# Designing a minibinder against a LytTR-type domain

A tryptophan sits on a strand at one side of this binding site, near a loop bearing a proline and a phenylalanine. The target is an HTH LytTR-type domain-containing protein from Eubacteriales, possibly just one domain of it, and the binder is a helical chain of 72 residues. All structures and outcomes here are computed predictions, not measurements.

Target sequence: MKLQIEHCPGEVQVTVRGPEDSAELQTIVALLQSESDRMWLLNEQQETVAVSPRDILWAEMVEDKVFVYTAGSVCRAPFSLAALELRWGVLGLFRCGKSTVVNLNAVQSLHSRPGGRIEALLPTGEKILISRRYAPALREKLQGGYEG

Starting binder: RTLYEQLSPEDQREFDEFVAEFGEAFRRRDGERLVDVAFDYGERFAGNRSLRQLFVAFMERNAPRMDDLLSQ

Modelled complex:
């Protein structure tokens, strides 16, 4: 990848050039879109706040409500976990349990656990379990990254 | 009176459009469209407290069904 930076007045512009079917190009475009894309969530005061998908550490469903965790806050999302995964899976949101999604780009380390499970350590010290059902999908996703 | 009945006629029309588009995407089993509708209207309603509250209640009620559809 070549990076070219110009300093000029006006709006910041980004031009991405490459083969249309390049996995690298598609990943870069998705990352750039996530910087301008926002999730409208509810804070603890029931106020609407905009949250960047890259700031999400993990999310869970509790009693039919979806809670989204960032480093410093808890927000409630009016979207299902599956919707979050579909919308921003390319940005690292990964289903790790029936009621749990983790942002793989936020994970500090992965450790094997008994029963074919995997444990993800987050920067906050929280440990998120990837259940046996979802561990194969994680390994496949990580193998794709090895090849890229 | 319900929160919907307290909406202005214009806000009721906007909410009805959302429900119609959401329902159509669900009937077609079009998961990507369903997600796009949900996020688009979430953004549209963010600045209108009454529409936002009704939207949140609707989406939370339908979250399990949406999850089931998207997981197929």
């Amino acid at each position: 990848m070549k990076l070219q930076i110009e300093h000029c007045p006006g709006e910041v512009q980004v031009t991405v050039r490459g083969p249309e079917d390049s996995a690298e190009l598609q990943t870069i475009v998705a990352l750039l879109q996530s910087e301008s894309d926002r999730m409208w969530l509810l804070n603890e005061q029931q106020e609407t706040v905009a949250v960047s998908p890259r700031d999400i550490l993990w999310a869970e469903m509790v009693e039919d409500k979806v809670f989204v965790y960032t480093a410093g806050s808890v927000c409630r999302a009016p979207f299902s976990l599956a919707a979050l995964e579909l919308r921003w899976g390319v940005l690292g949101l990964f289903r790790c349990g029936k009621s749990t999604v983790v942002n793989l780009n936020a994970v500090q380390s992965l450790h094997s656990r008994p029963g074919g499970r995997i444990e993800a350590l987050l920067p906050t010290g929280e440990k998120i379990l990837i259940s046996r059902r979802y561990a194969p999908a994680l390994r496949e996703k990580l193998q794709g990254g090895y090849e890229g | 009176r319900t929160l919907y009945e307290q909406l202005s006629p214009e806000d009721q029309r906007e909410f009805d459009e959302f429900v119609a588009e959401f329902g159509e995407a669900f009937r077609r089993r079009d998961g990507e469209r369903l997600v796009d509708v949900a996020f688009d209207y979430g953004e549209r309603f963010a600045g209108n407290r009454s529409l936002r509250q009704l939207f949140v209640a609707f989406m939370e009620r339908n979250a399990p069904r949406m999850d089931d559809l998207l997981s197929q």

Every substitution is in the binder, and each variant is built on and compared with the incumbent, the best design so far.

## F to A at position 39, A to T at 46, S to W at 71

Is this variant predicted to bind more tightly than the starting design? No, less tightly.

On helix 2, the binder's F39 rests against target F79, R87 and W88, and its A46 against target W40. S71, on helix 3, only grazes target R95. Losing the phenylalanine ring plausibly costs hydrophobic contact, but the variant has no reliable docked model, so the cause is uncertain.

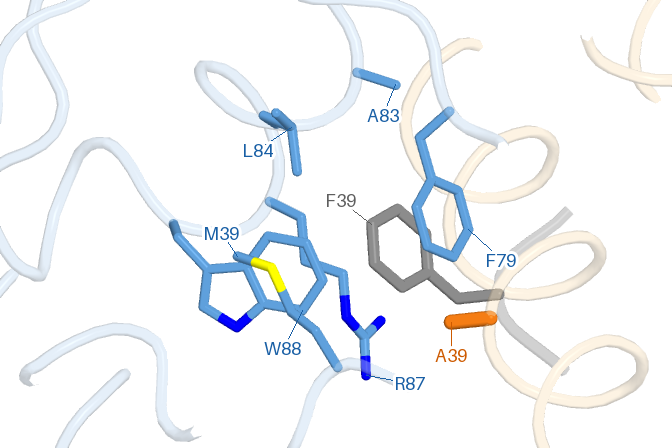
F to A at position 39 near target F79, R87 and W88, with the old side chain gray, the new one orange and target residues blue. Only one of the repeated predictions is pictured each time, with dashes for its possible hydrogen bonds; the text follows the consensus of the predictions, so the two can differ.

## A to F at position 38, M to V at 59

What would you expect from this pair? Expect weaker binding, probably.

Binder A38 meets target F79, and binder M59, on helix 3, meets target P78. A large ring may crowd the first spot, or a short valine may fall short of the second. The model cannot place this variant with confidence, leaving both ideas open.

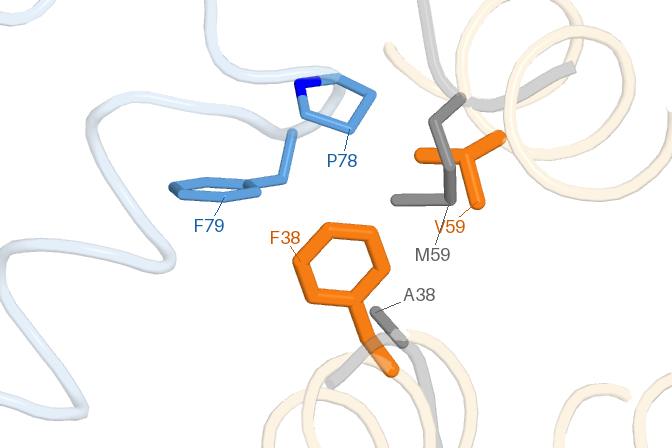
A to F at position 38 and M to V at 59, beside target P78 and F79.

## V to R at position 35, E to R at 60

Do two arginines improve binding? No, predicted binding is worse.

Binder V35, on helix 2, touches the target's nonpolar A83 and L86, while binder E60, on helix 3, forms salt bridges with target K65 and R76. Arginine would bring charge to a greasy patch and repulsion to a positive one, though no dependable complex emerges to show this.

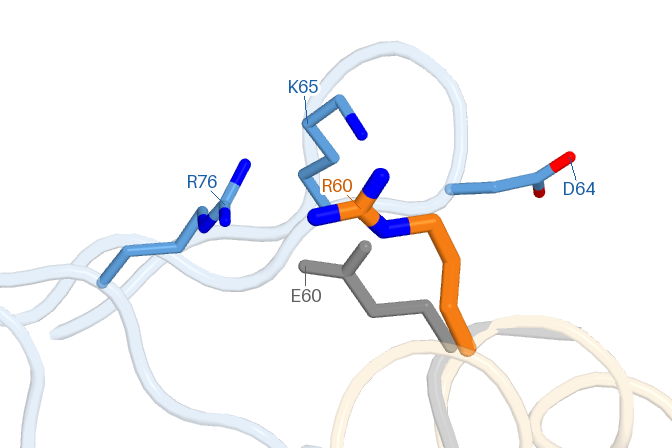
E to R at position 60, overlaid on the incumbent's pose near target K65 and R76.

## E to Y at position 60, D to E at 67

Does this variant gain or lose predicted affinity? It loses affinity.

Tyrosine removes the charge behind position 60's salt bridges. Binder D67, further along helix 3, hydrogen bonds to target S80 and the backbone of A82 and pairs with R95, a network that a longer glutamate might not fit. With the docking uncertain, neither substitution can be singled out.

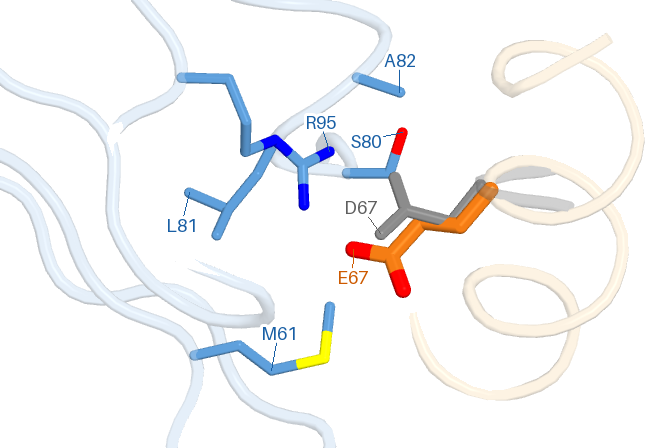
D to E at position 67, overlaid on the incumbent's pose near target S80, A82 and R95.

## A to M at position 63

Should we expect this to leave binding intact or change it? The model predicts a large change for the better.

Binder A63, on helix 3, scarcely reaches target S80. Methionine extends across the target's V66, P78, F79 and S80, and its flexible, nonpolar chain probably fills space that alanine leaves empty. This lone substitution earns the credit, and the variant becomes the incumbent.

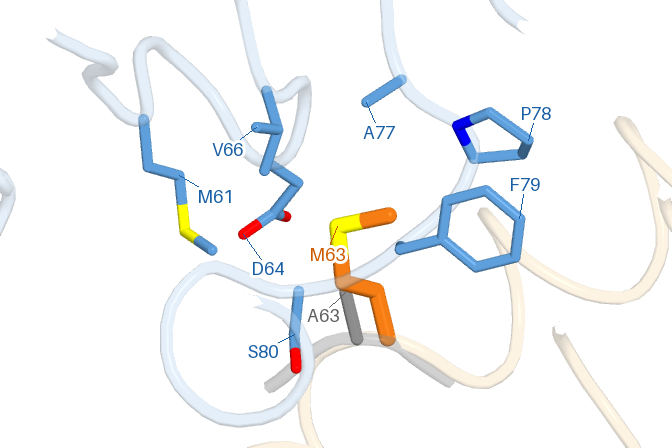
A to M at position 63, among target V66, P78, F79 and S80.

## A to V at position 38, F to R at 39, M to K at 63

Does the binder become less sticky? Yes, it is predicted to be far less sticky.

Binder A38 and F39 both lean on target F79, with F39 also touching target M39, R87 and W88. Replacing both F39 and M63 with charged residues probably undermines the hydrophobic contact, but there is no trustworthy pose to check.

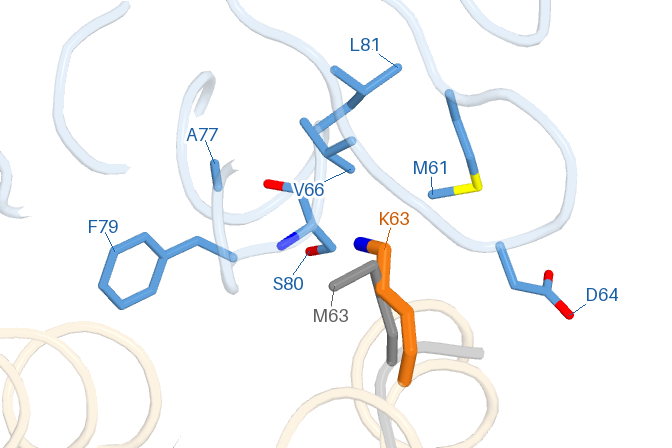
M to K at position 63, overlaid on the incumbent's pose near target V66, F79 and S80.

## E to D at position 32, E to R at 60

Is this variant expected to bind more tightly than the incumbent? No, much less tightly.

Binder E32, on helix 2, only brushes target L86, so suspicion falls on the charge reversal facing target K65 and R76. Both variants with R60 fare worse, although each carries another substitution and neither docks convincingly.

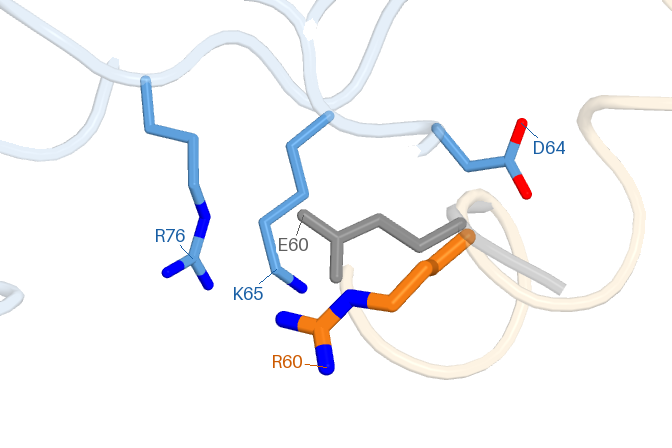
E to R at position 60, superimposed on the incumbent's pose beside target D64, K65 and R76.

## E to A at position 43, R to F at 52, E to D at 60

What should these three do together? Expect stronger binding, probably.

On helix 3, binder F52 trades arginine's hydrogen bond to target T48 for packing against W40, L42 and T48, a largely nonpolar strand surface that should suit a ring. Binder A43, on helix 2, mostly withdraws from target W40, while binder D60 keeps both salt bridges. The ring is an appealing explanation, but the gain belongs to the trio, and all three carry forward.

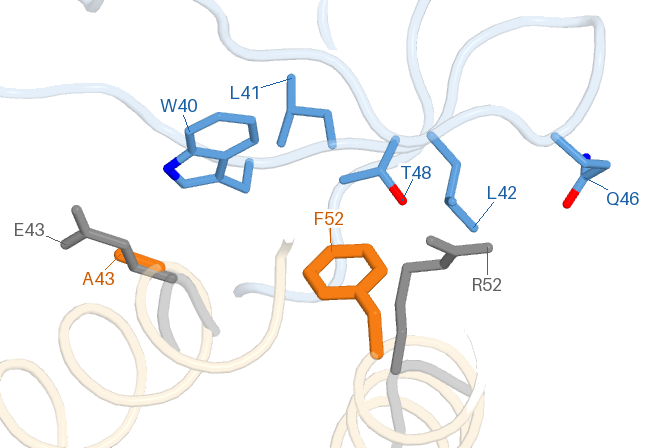
R to F at position 52 and E to A at 43, near target W40, L42 and T48.

## E to Y at position 32, V to E at 56, M to R at 63

Does this combination bind better? No, predicted binding stays about the same.

Binder Y32 now rests on target L86. On helix 3, binder E56 gives up valine's contact with target L42, keeps P78 and gains a salt bridge to R76. Binder R63 leaves target P78 and F79, touching D64 and S80. The gains may offset the lost packing, and the incumbent stays.

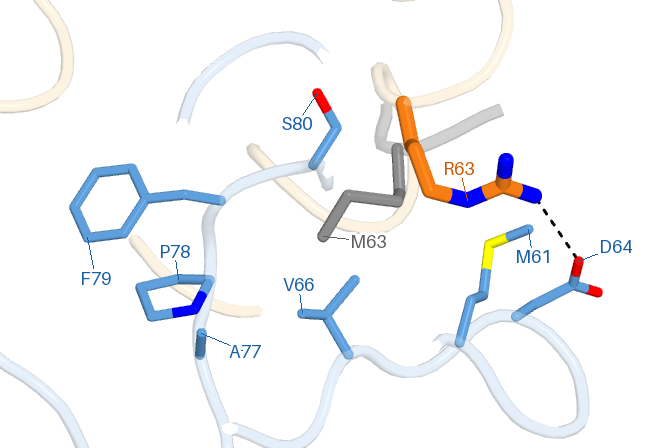
M to R at position 63, near target D64, P78, F79 and S80.

## A to G at position 46, F to M at 52, V to I at 56

Is affinity gained or lost here? It is lost, according to the model.

Binder G46 hardly reaches target W40, and binder M52 keeps target W40 and T48 but loses L42. Binder I56 preserves valine's contacts with target L42 and P78. Thinner coverage of the strands may explain the decline, as may glycine's tendency to loosen a helix.

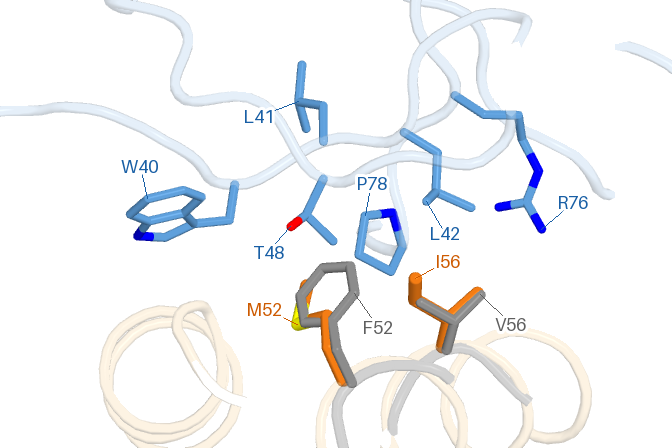
F to M at position 52 and V to I at 56, near target W40, L42, T48 and P78.

## M to F at position 63

Should a ring here change binding or leave it intact? It should leave it roughly intact.

Binder F63 touches target M61, D64, V66 and S80, giving up methionine's contacts with P78 and F79. The site seems to accept either large nonpolar residue, and methionine stays.

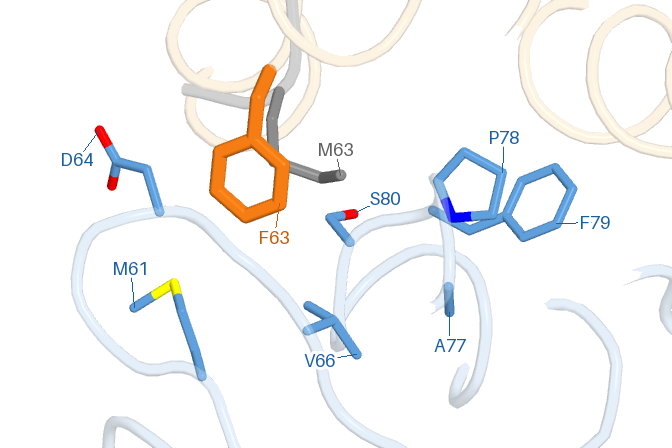
M to F at position 63, among target M61, D64, V66 and S80.

## F to Y at position 52, D to S at 60, M to A at 63

Does this variant lose stickiness? Yes, it is modelled as less sticky.

Binder Y52 keeps the ring's contacts and adds a hydrogen bond to the backbone of target W40. However, binder S60 swaps two salt bridges for a hydrogen bond to target R76, and binder A63 makes no lasting contact. Those losses probably dominate, especially since the opposite substitution at 63 helps on its own.

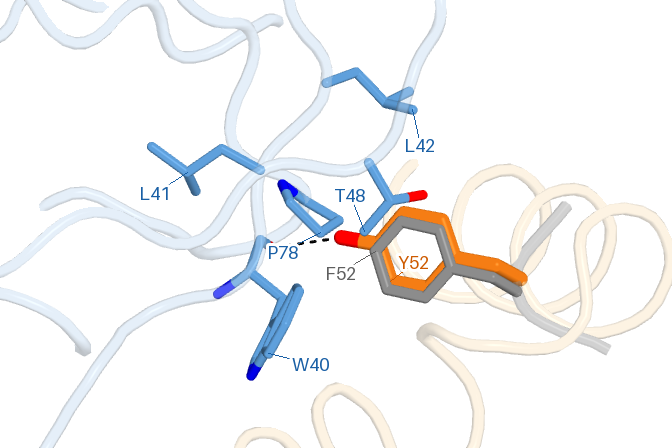
F to Y at position 52, beside target W40, L42 and T48.

## R to E at position 29, R to K at 49

Does this pair tighten binding? No, the variant is predicted to bind about as tightly as the incumbent.

The binder's loop position 29 stays clear of the target with either charge, and position 49, on helix 3, loses only a glancing touch with target Q46. Binder D67 picks up a salt bridge to target R95, with no evident benefit.

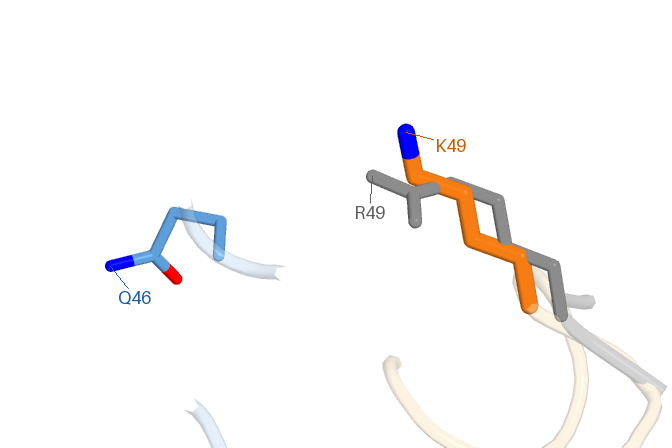
R to K at position 49, near target Q46.

## G to A at position 42, P to R at 64

What would you expect from these substitutions? Expect stronger binding, most likely.

On helix 2, binder G42 only skims target W40, whereas alanine's methyl group settles against target F79. On helix 3, binder R64 turns proline's faint contact with target D64 into a salt bridge. Replacing glycine and proline may also steady both helices. Nearby contacts shift both ways: binder M66 gains target S80, while binder F55 loses target F79. The pair shares the credit and enters the incumbent.

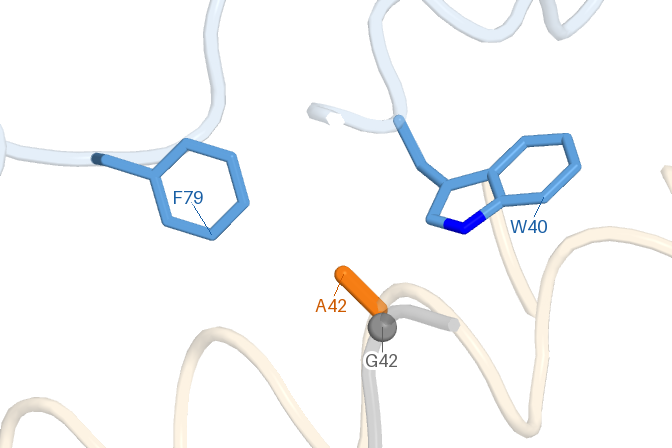
G to A at position 42, near target W40 and F79.

## R to K at position 49

Does lysine alone improve binding? No, computed binding is about the same.

In this incumbent, binder R49 has no persistent target contact, and lysine merely brushes target Q46. Keeping the charge at a peripheral position seems to matter little, and arginine stays.

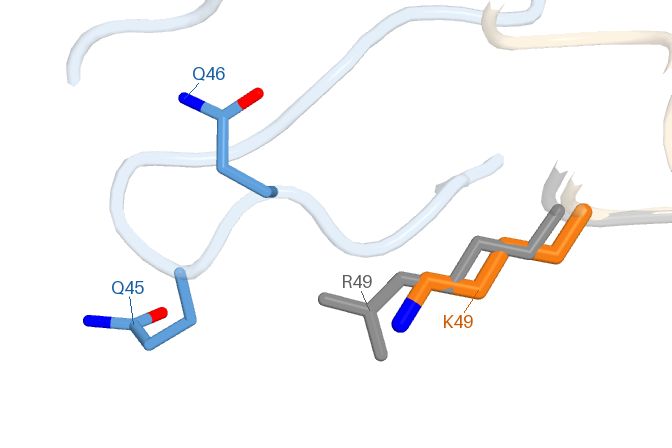
R to K at position 49, beside target Q45 and Q46.

## R to G at position 29, R to K at 49, S to G at 50

Does this variant gain or lose affinity? Neither; predicted affinity is roughly conserved.

Binder positions 29 and 50, in the loop and helix 3, do not engage the target before or after, and K49 again just grazes target Q46. Their side chains apparently contribute little.

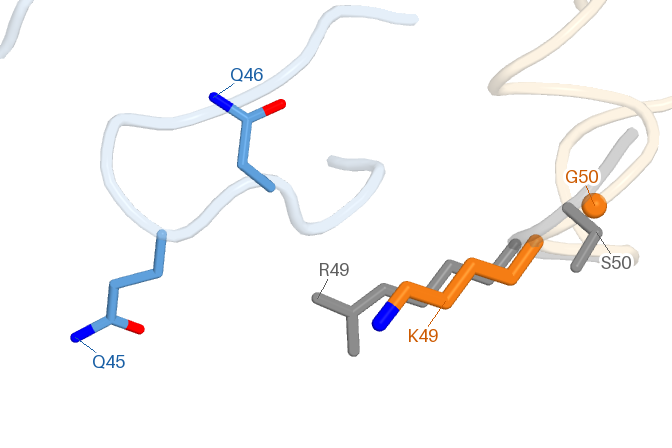
R to K at position 49 and S to G at 50, near target Q45 and Q46.

## G to E at position 23, R to K at 49, S to G at 50

Should these change binding or leave it intact? The prediction leaves it essentially intact.

None of these binder positions, including 23 on helix 1, holds a target contact in either design. Elsewhere, binder F39 gains target A83 and binder D67 loses its hydrogen bond to the backbone of target L81, without a clear net effect.

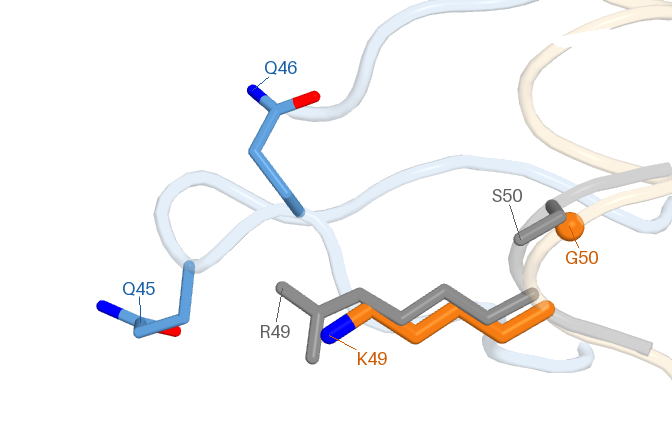
R to K at position 49 and S to G at 50, with target Q45 and Q46.

## What this target wants

The best design carries six substitutions: G to A at position 42, E to A at 43, R to F at 52, E to D at 60, A to M at 63 and P to R at 64. It is predicted to bind far better than the starting design, with a confidently modelled interface.

Final binder: RTLYEQLSPEDQREFDEFVAEFGEAFRRRDGERLVDVAFDYAARFAGNRSLFQLFVAFMDRNMRRMDDLLSQ

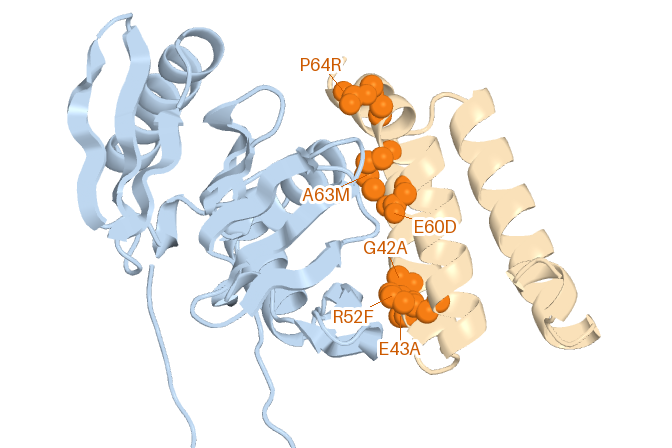
The final complex, with the target pale blue, the binder pale orange and side chains that differ from the start as orange spheres.

The predictions favor nonpolar coverage of the target's P78 and F79 loop. The clearest evidence is at binder position 63, where methionine far outperforms alanine and phenylalanine does about as well as methionine. Binder A38, F39 and A42 meet target F79, while binder F55, V56 and M59 cover target P78. Beside that loop, the favored design sets a ring at 52 and a small alanine at 46 against target W40.

Around this center, the predictions favor complementary charges: an acid at binder position 60 for target R76, arginine at 64 for target D64, and aspartate at 67 for target R95 and the nearby backbone.

They disfavor variants that lose the ring at 39, remove the acid at 60 or shrink 63 back to alanine, though these changes all come bundled with others. The substitutions tried at binder positions 23, 29, 49 and 50 make little predicted difference.